The target is a sigma 54 modulation protein/S30EA ribosomal protein from Spirochaetales: MTKNVSAVGFDFEKKQSDMIETKLKRIAYAEDLIVDFTMRVKYDKEYSFDATFNFRWGTQGHVTSRDYSFDAGLNKLMDTLDTKIKKEKDKIQDHTK

The starting binder is a nanobody: QVQLQESGGGLVQAGGSLRLSCTTSGFTSSLLRVSWFRQAPGEEREFVGAIWVGGGITDYADSVKGRFTISRDNAKNTFYLQMNSLKTEDTAVYYCAAVLQITSDPLVDGTELYWGQGTQVTVSS

Predicted complex (target, then binder):
């Protein structure tokens, strides 16, 4: 899995970069399922997280979150992302025809 | 109506070769990617490989890399899985799956996966 994380219009603080690195470990189980993962973070009175990821079999997923707190917004994004990945993975197994 | 149909499965000896076909029809959206999966009895379905329709870029599972090749017949919307140097552990039902771009609802997932019925490949020692 190739990961690309960037801030748009600002620079990450050290603690923000460290938190991103730590939280991305939550999707380590999907390392062999996802070809690439891109997250863009914007700040305009609050933080906006926008993540796009491509599965090896060709489907694309997209998740977003917003919060005034960087930590809360990132946690919410990672929760949504984990749920989405698991749902799409389960769809592969549910097609038995 | 979207349809995929696999063909070309059968019985083959270990070390042999077999070519599967996936014929695609009835698509109303852009076809982005065709993928092959396989499922052995009692096991989860696993990714085998895929081809991007537009650029012909391919990706393969480590277990088949160097032995399997995916290609497309541009004239007939047919996709092939060429399987060489077959092993008994390649025995499975093989499925093709198509990924379409869903452009009418950008607030939901932008792609959708459609499945064929599967074709049996049995590799004997």
């Amino acid at each position: 899995m190739t990961k690309n994380v960037s801030a748009v219009g600002f620079d990450f603080e050290k603690k923000q970069s460290d938190m991103i690195e730590t939280k991305l470990k939550r999707i380590a189980y999907a390392e062999d399922l996802i070809v690439d993962f891109t997250m863009r973070v914007k700040y305009d009175k609050e933080y906006s997280f926008d993540a796009t990821f491509n599965f090896r079999w060709g489907t694309q997923g997209h998740v977003t979150s917003r919060d005034y707190s960087f930590d809360a917004g990132l946690n919410k994004l990672m929760d949504t992302l984990d749920t989405k990945i698991k749902k799409e993975k389960d769809k592969i197994q549910d097609h038995t025809k | 109506q979207v349809q995929l149909q696999e063909s070309g499965g059968g019985l083959v000896q270990a070390g042999g070769s077999l070519r599967l076909s996936c014929t695609t029809s009835g698509f109303t959206s852009s076809l982005l990617r065709v993928s092959w999966f396989r499922q052995a009895p009692g096991e989860e379905r696993e990714f085998v490989g895929a081809i991007w329709v537009g650029g012909g870029i391919t990706d393969y599972a480590d277990s088949v890399k160097g032995r399997f090749t995916i290609s497309r017949d541009n004239a007939k919307n047919t996709f092939y899985l060429q399987m060489n140097s077959l092993k008994t552990e390649d025995t499975a039902v093989y499925y093709c799956a198509a990924v379409l771009q869903i452009t009418s609802d950008p607030l939901v997932d932008g792609t959708e996966l459609y499945w064929g019925q599967g074709t049996q490949v049995t590799v004997s020692s």

The site centers on the target's Arg56–Trp57 loop and the following strand, Gly58 to Gln60. Helical target residues Lys84, Glu88, Ile92 and Gln93 extend it. The nanobody meets this surface with its framework and its three variable loops, CDR1 to CDR3.

Numbering is sequential along each chain and follows no antibody scheme. Every trial mutates the best nanobody so far, the incumbent. Structures and binding effects alike are computed, not measured, and may be mistaken.

## Trial 1

Problem: What does Ser35→Tyr + Thr111→Leu, in CDR1 and CDR3, do?

Solution: It is predicted to diminish binding sharply. Originally, Ser35 rests against target Trp57 and hydrogen-bonds to its backbone, while Thr111 bonds to the backbone of target Gln60. Tyrosine may crowd the loop, and leucine has no hydroxyl. The variant has no reliable modelled placement, so these reasons are inferences.

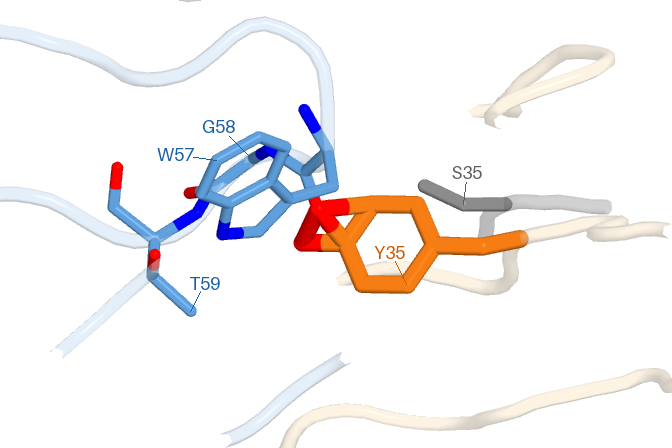
Ser35→Tyr near target Trp57, Gly58 and Thr59, with the old side chain gray, the new orange and the target blue. Only one of the repeated predictions is pictured each time, with dashes for its possible hydrogen bonds; the text goes by what most predictions agree on, which may be fewer bonds.

## Trial 2

Problem: How does Thr111→Ser + Leu113→Gln fare in CDR3?

Solution: Predicted binding falls steeply, and the new contacts are uncertain. Serine keeps a hydroxyl, but polar glutamine may poorly replace Leu113 against target Thr59.

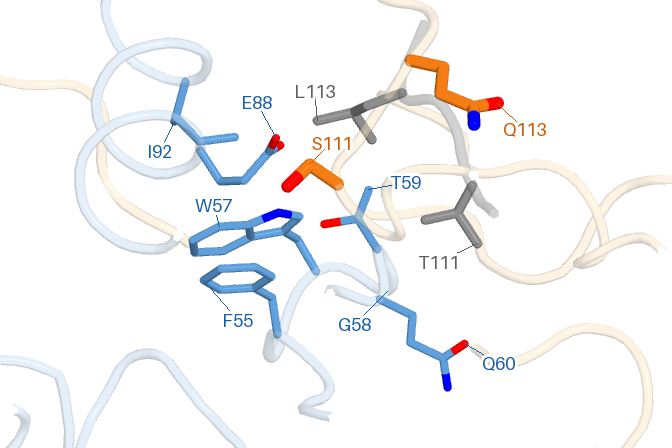
Thr111→Ser + Leu113→Gln, overlaid on the earlier pose near target Thr59 and Gln60.

## Trial 3

Problem: What about Asp59→Tyr + Thr111→Ser, in CDR2 and CDR3?

Solution: This pair is predicted to diminish binding. No dependable pose emerges, but neutral tyrosine cannot keep Asp59's salt bridge to target Arg56, a plausible cost.

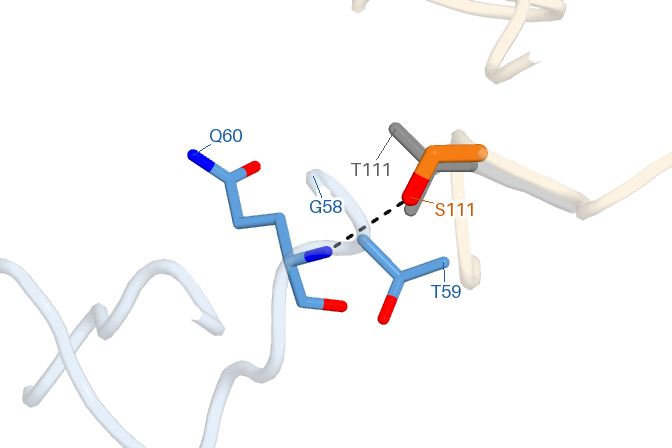
Thr111→Ser beside target Gly58, Thr59 and Gln60.

## Trial 4

Problem: Does Val99→Arg + Thr111→Gln suit CDR3?

Solution: Modelled binding is greatly diminished, with no clear docking position. Val99 lies against target Gly58 and Thr59, and Thr111 bonds to the same strand, so longer side chains may not fit.

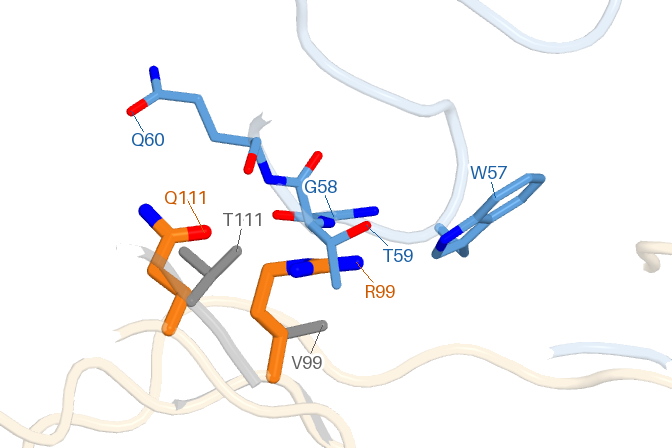
Val99→Arg + Thr111→Gln, overlaid on the earlier pose along target Trp57 to Gln60.

## Trial 5

Problem: What follows from Ser35→Leu + Asp59→Ile?

Solution: Expected binding drops, and the pose is unresolved. Hydrocarbon side chains can supply neither the hydrogen bond to target Trp57 nor the salt bridge to target Arg56.

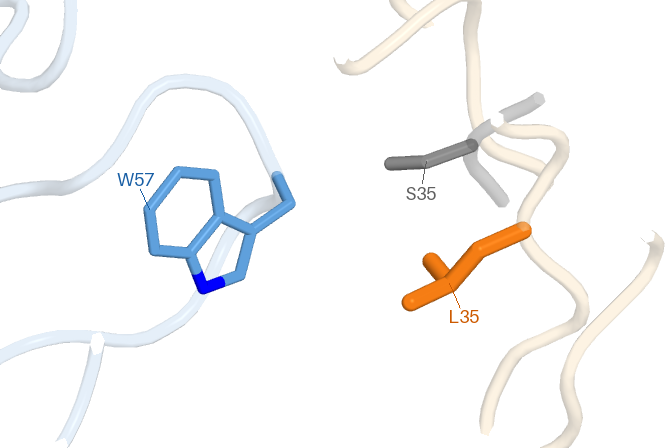
Ser35→Leu beside target Trp57.

## Trial 6

Problem: How does Arg33→Lys + Leu113→Gly, in CDR1 and CDR3, compare?

Solution: It is predicted to diminish binding severely. Arg33 bonds to the target's Arg56 backbone and leans on its Trp57 and Gly58. Lysine keeps the charge with different geometry, while glycine removes the side chain touching target Thr59. Either could matter, as the new arrangement is uncertain.

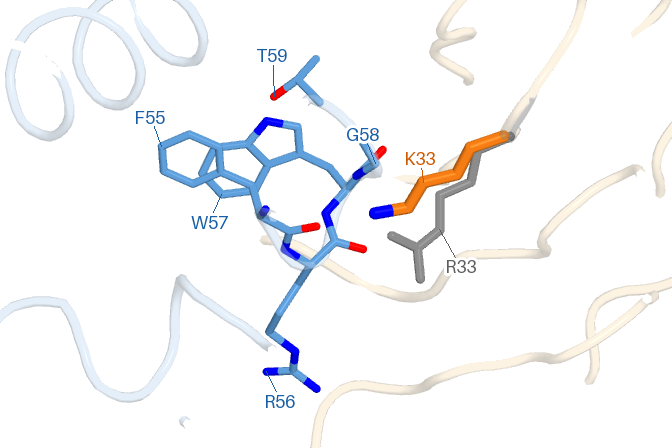
Arg33→Lys, overlaid on the earlier pose near target Arg56, Trp57 and Gly58.

## Trial 7

Problem: What happens with Ser35→Phe + Ala50→Trp, in CDR1 and CDR2?

Solution: Predicted binding plunges, leaving no trustworthy pose. Ala50 only grazes target Arg56, but replacing it and Ser35 with aromatics may overfill the space around that loop.

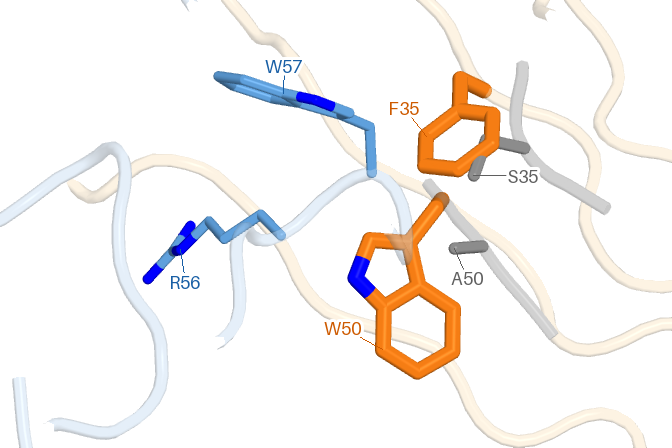
Ser35→Phe + Ala50→Trp beside target Arg56 and Trp57.

## Trial 8

Problem: What about Leu32→Arg + Leu107→Glu, in CDR1 and CDR3?

Solution: The pair is predicted to boost binding and becomes the incumbent. Neither leucine touched the target consistently. Now Arg32 brushes target Asn54, Gly58 and Gln60, and Glu107's backbone hydrogen-bonds to target His62. Polar residues may suit this surface better, though a backbone bond shows no particular need for glutamate.

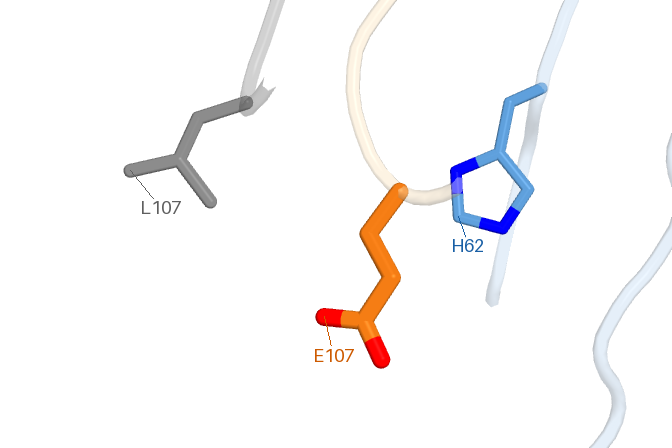
Leu107→Glu near target His62, with the old binder overlaid on the new pose.

## Trial 9

Problem: How does Val99→Gln + Leu113→Trp fare?

Solution: Computed binding is much diminished, and placement is unclear. Both original residues touch target Thr59, where added polarity or bulk may spoil the fit.

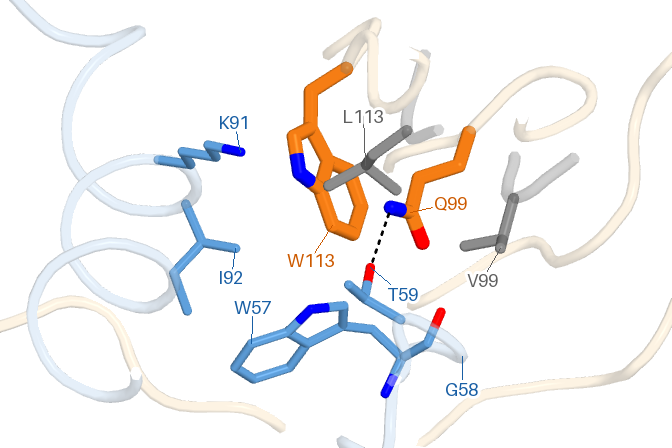
Val99→Gln + Leu113→Trp near target Gly58, Thr59 and Ile92.

## Trial 10

Problem: Does Ser35→Leu + Ala50→Asn help?

Solution: It is predicted to diminish binding heavily. The new contacts are unknown, but both side chains grow beside target Arg56 and Trp57, again suggesting crowding.

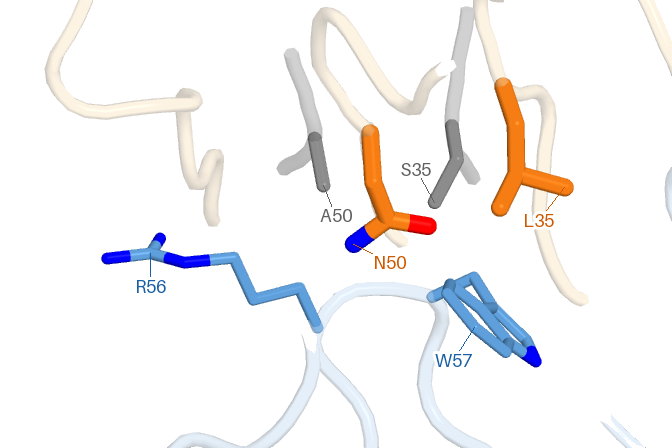
Ser35→Leu + Ala50→Asn beside target Arg56 and Trp57.

## Trial 11

Problem: What does Ser35→Phe + Asp109→Thr, in CDR1 and CDR3, do?

Solution: Expected binding drops steeply, with no settled pose. Asp109 bonds to the target's His62 backbone and pairs with its Lys84, despite sitting near its like-charged Glu88. Threonine gives up that salt bridge, though phenylalanine's bulk could also explain the loss.

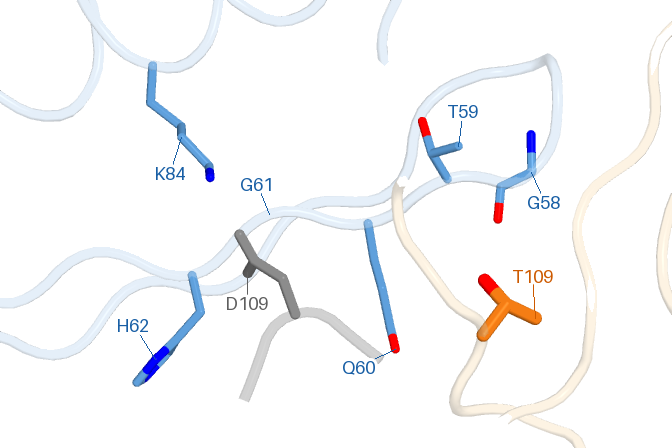
Asp109→Thr, overlaid on the earlier pose near target His62 and Lys84.

## Trial 12

Problem: And Ser35→Leu + Thr111→Asp?

Solution: Modelled binding is far weaker and the geometry uncertain. Both mutations remove hydroxyls suited to bonding with the target backbone, at Trp57 and Gln60. Charged aspartate cannot donate a hydrogen bond as threonine can.

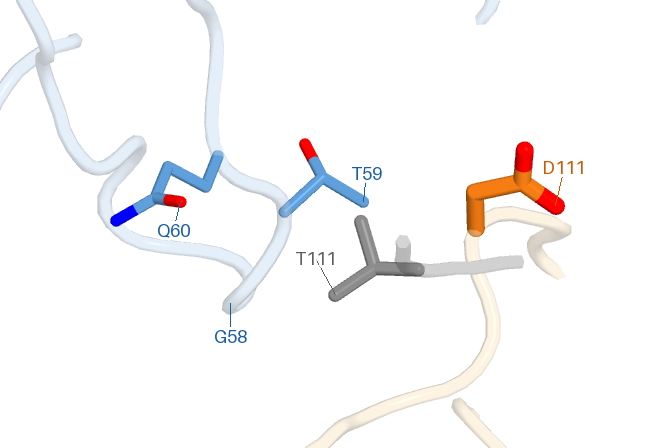
Thr111→Asp beside target Gly58, Thr59 and Gln60.

## Trial 13

Problem: How does Val99→Arg + Asp109→Trp compare?

Solution: It is predicted to diminish binding greatly. Arginine may crowd target Gly58 and Thr59, and tryptophan forfeits the salt bridge to target Lys84, but no reliable structure separates these explanations.

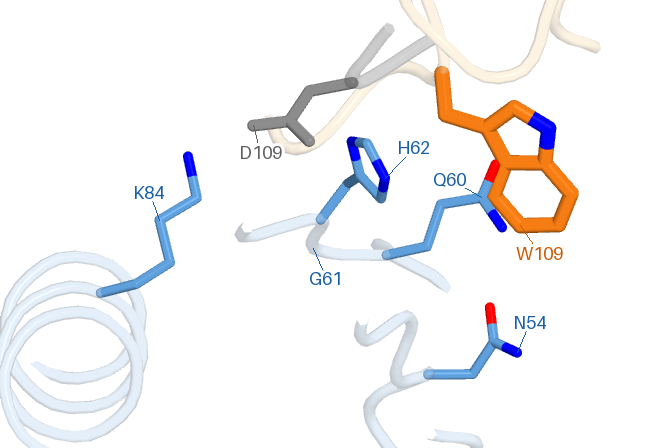
Asp109→Trp, overlaid on the earlier pose near target Gln60, His62 and Lys84.

## Trial 14

Problem: What follows from Arg32→His + Asp109→Tyr?

Solution: Predicted binding is about unchanged, so the incumbent stays. His32 grazes only target Gly58. Tyr109 trades aspartate's bonds for packing against target Asn54 and Gln60, and removes the like charge near target Glu88. Elsewhere, binder Leu113 gains target Trp57, while binder Arg45 and Val99 lose target His95 and Thr59, respectively. Gains and losses may cancel.

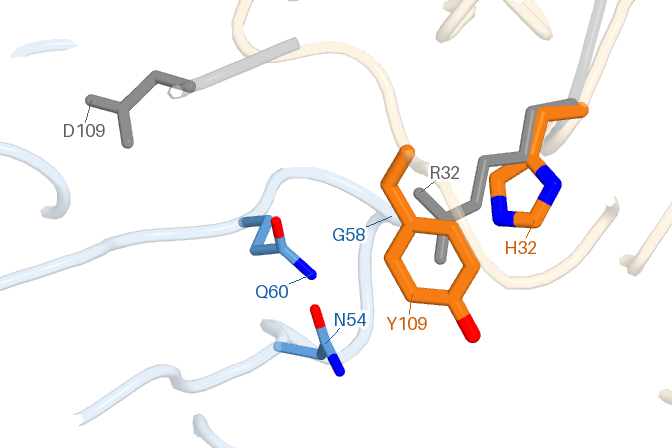
Arg32→His + Asp109→Tyr near target Asn54, Gly58 and Gln60, with the old binder overlaid on the new pose.

## Trial 15

Problem: What happens with Ser35→Leu + Ala50→Asp?

Solution: Computed binding diminishes sharply, without a convincing pose. Aspartate could in principle attract target Arg56, but crowding around that residue and target Trp57 may outweigh any benefit.

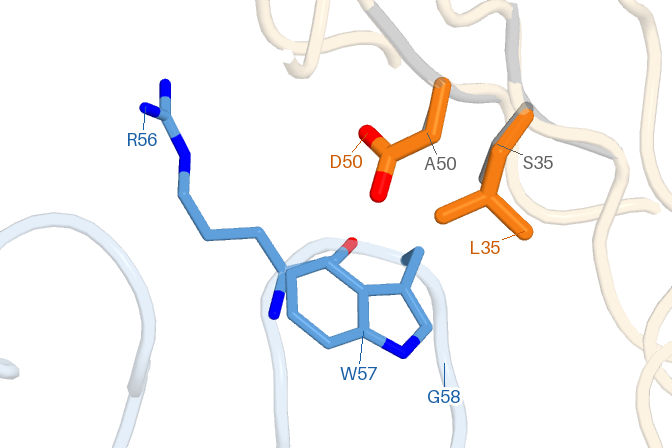
Ser35→Leu + Ala50→Asp, overlaid on the earlier pose near target Arg56 and Trp57.

## Trial 16

Problem: How does Arg33→Asn + Gln101→Arg, in CDR1 and CDR3, fare?

Solution: It is predicted to boost binding greatly, and both mutations are carried forward. The smaller Asn33 keeps arginine's contacts with target Arg56 to Gly58. Arg101 hydrogen-bonds to target Gln60, whereas Gln101 had no steady partner.

Binder Arg32 also gains a bond to the target's Gly58 backbone, and binder Trp52 settles against target Arg56 and Gly58. A closer fit here may outweigh hydrogen bonds lost from binder Ser35, Arg45 and Glu107. Neither mutation can be credited alone.

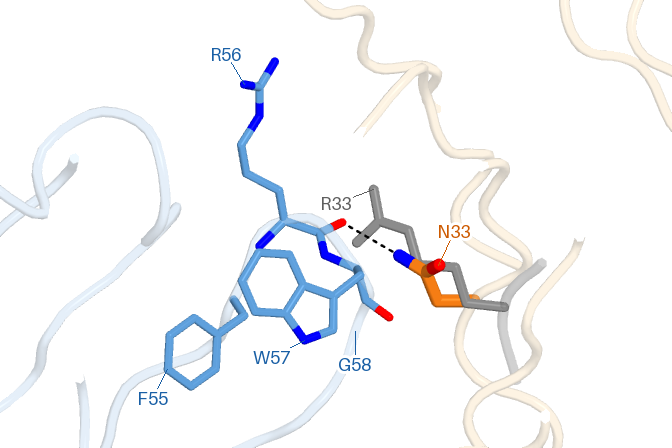
Arg33→Asn beside target Arg56, Trp57 and Gly58.

## Trial 17

Problem: What about Trp52→Pro + Leu113→Tyr, in CDR2 and CDR3?

Solution: Expected binding falls a long way. Tyr113 still touches the target's Thr59, reaches its Lys91 and Ile92, and bonds to its Glu88. However, Pro52 loses tryptophan's packing, and the hydrogen bonds from binder Asn33 and Arg101 disappear. New helix contacts apparently cannot offset losses at the loop and strand.

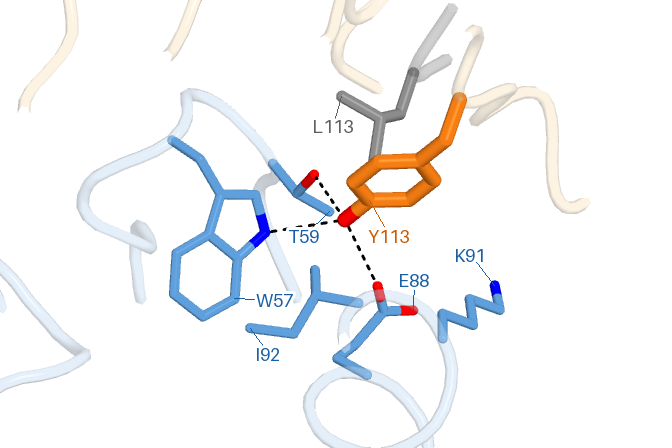
Leu113→Tyr among target Thr59, Glu88, Lys91 and Ile92.

## Trial 18

Problem: Does Asn33→Asp + Arg101→Asn help?

Solution: The pair is predicted to diminish binding markedly, leaving the pose in doubt. Aspartate lacks the amide donor that probably bonds to the target's Arg56 backbone, and Asn101 may be too short to reach target Gln60.

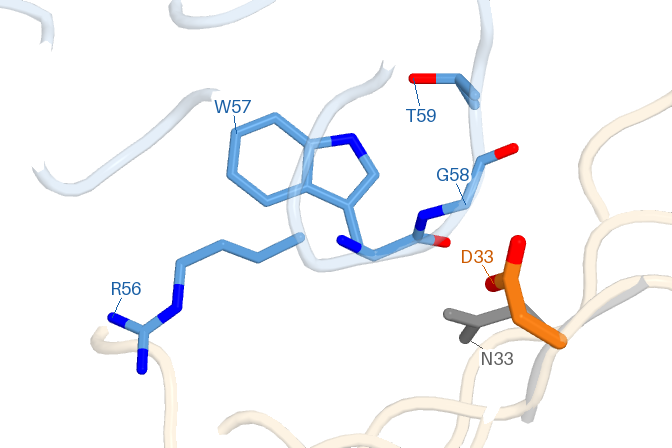
Asn33→Asp, overlaid on the earlier pose near target Arg56, Trp57 and Gly58.

## Trial 19

Problem: What does Thr111→Asn + Leu113→Ser do?

Solution: Modelled binding holds roughly level, and the incumbent stays. Asn111 preserves the bond to the target's Gln60 backbone and presses on its Thr59, which Ser113 now scarcely reaches. Binder Arg101 and Pro106 gain packing on target Gln60 and His62, respectively. That may compensate as binder Asp109 leaves target Lys84 and Glu88, and binder Glu107 nears like-charged target Asp50.

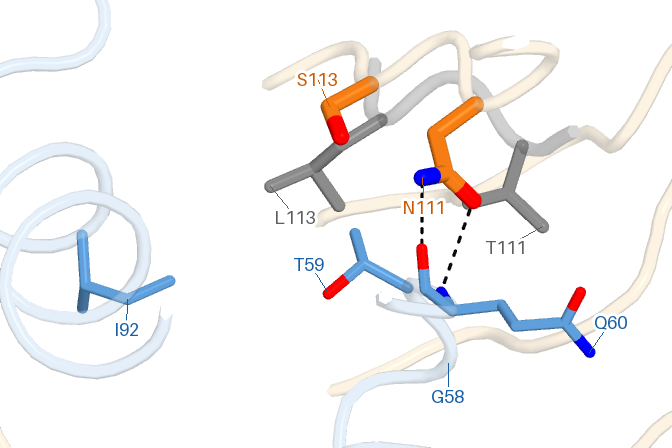
Thr111→Asn + Leu113→Ser near target Thr59, Gln60 and Ile92.

## What the target wants

The best design, from trial 16, carries Leu32→Arg + Arg33→Asn + Gln101→Arg + Leu107→Glu and is predicted to bind far better than the start: QVQLQESGGGLVQAGGSLRLSCTTSGFTSSLRNVSWFRQAPGEEREFVGAIWVGGGITDYADSVKGRFTISRDNAKNTFYLQMNSLKTEDTAVYYCAAVLRITSDPEVDGTELYWGQGTQVTVSS

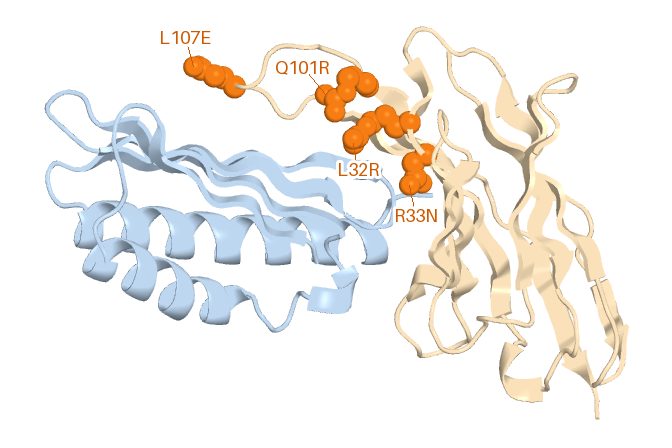
The final complex, with the target pale blue, the binder pale orange and mutated side chains as orange spheres.

In this confidently modelled interface, the predictions favor a close fit around target Arg56 to Gly58. The binder provides a compact hydrogen-bond donor at 33, aromatics at 37, 47 and 52, and an acid at 59. Its framework residues Phe37, Arg45 and Trp115 also cover target Ile92.

Along the target's strands, the predictions favor long donors at binder positions 32 and 101, compact valine at 99, and a backbone-bonding threonine or asparagine at 111. The binder's Asp109 salt bridge and Leu113 packing look replaceable when other contacts compensate.

They disfavor enlarging binder Ser35, Ala50 or Val99, placing an acid at 33, or losing Trp52. At 35, small size seems to matter more than the hydrogen bond, which the best design lacks. Because every trial changes a pair of residues, each of these single-position preferences remains an inference.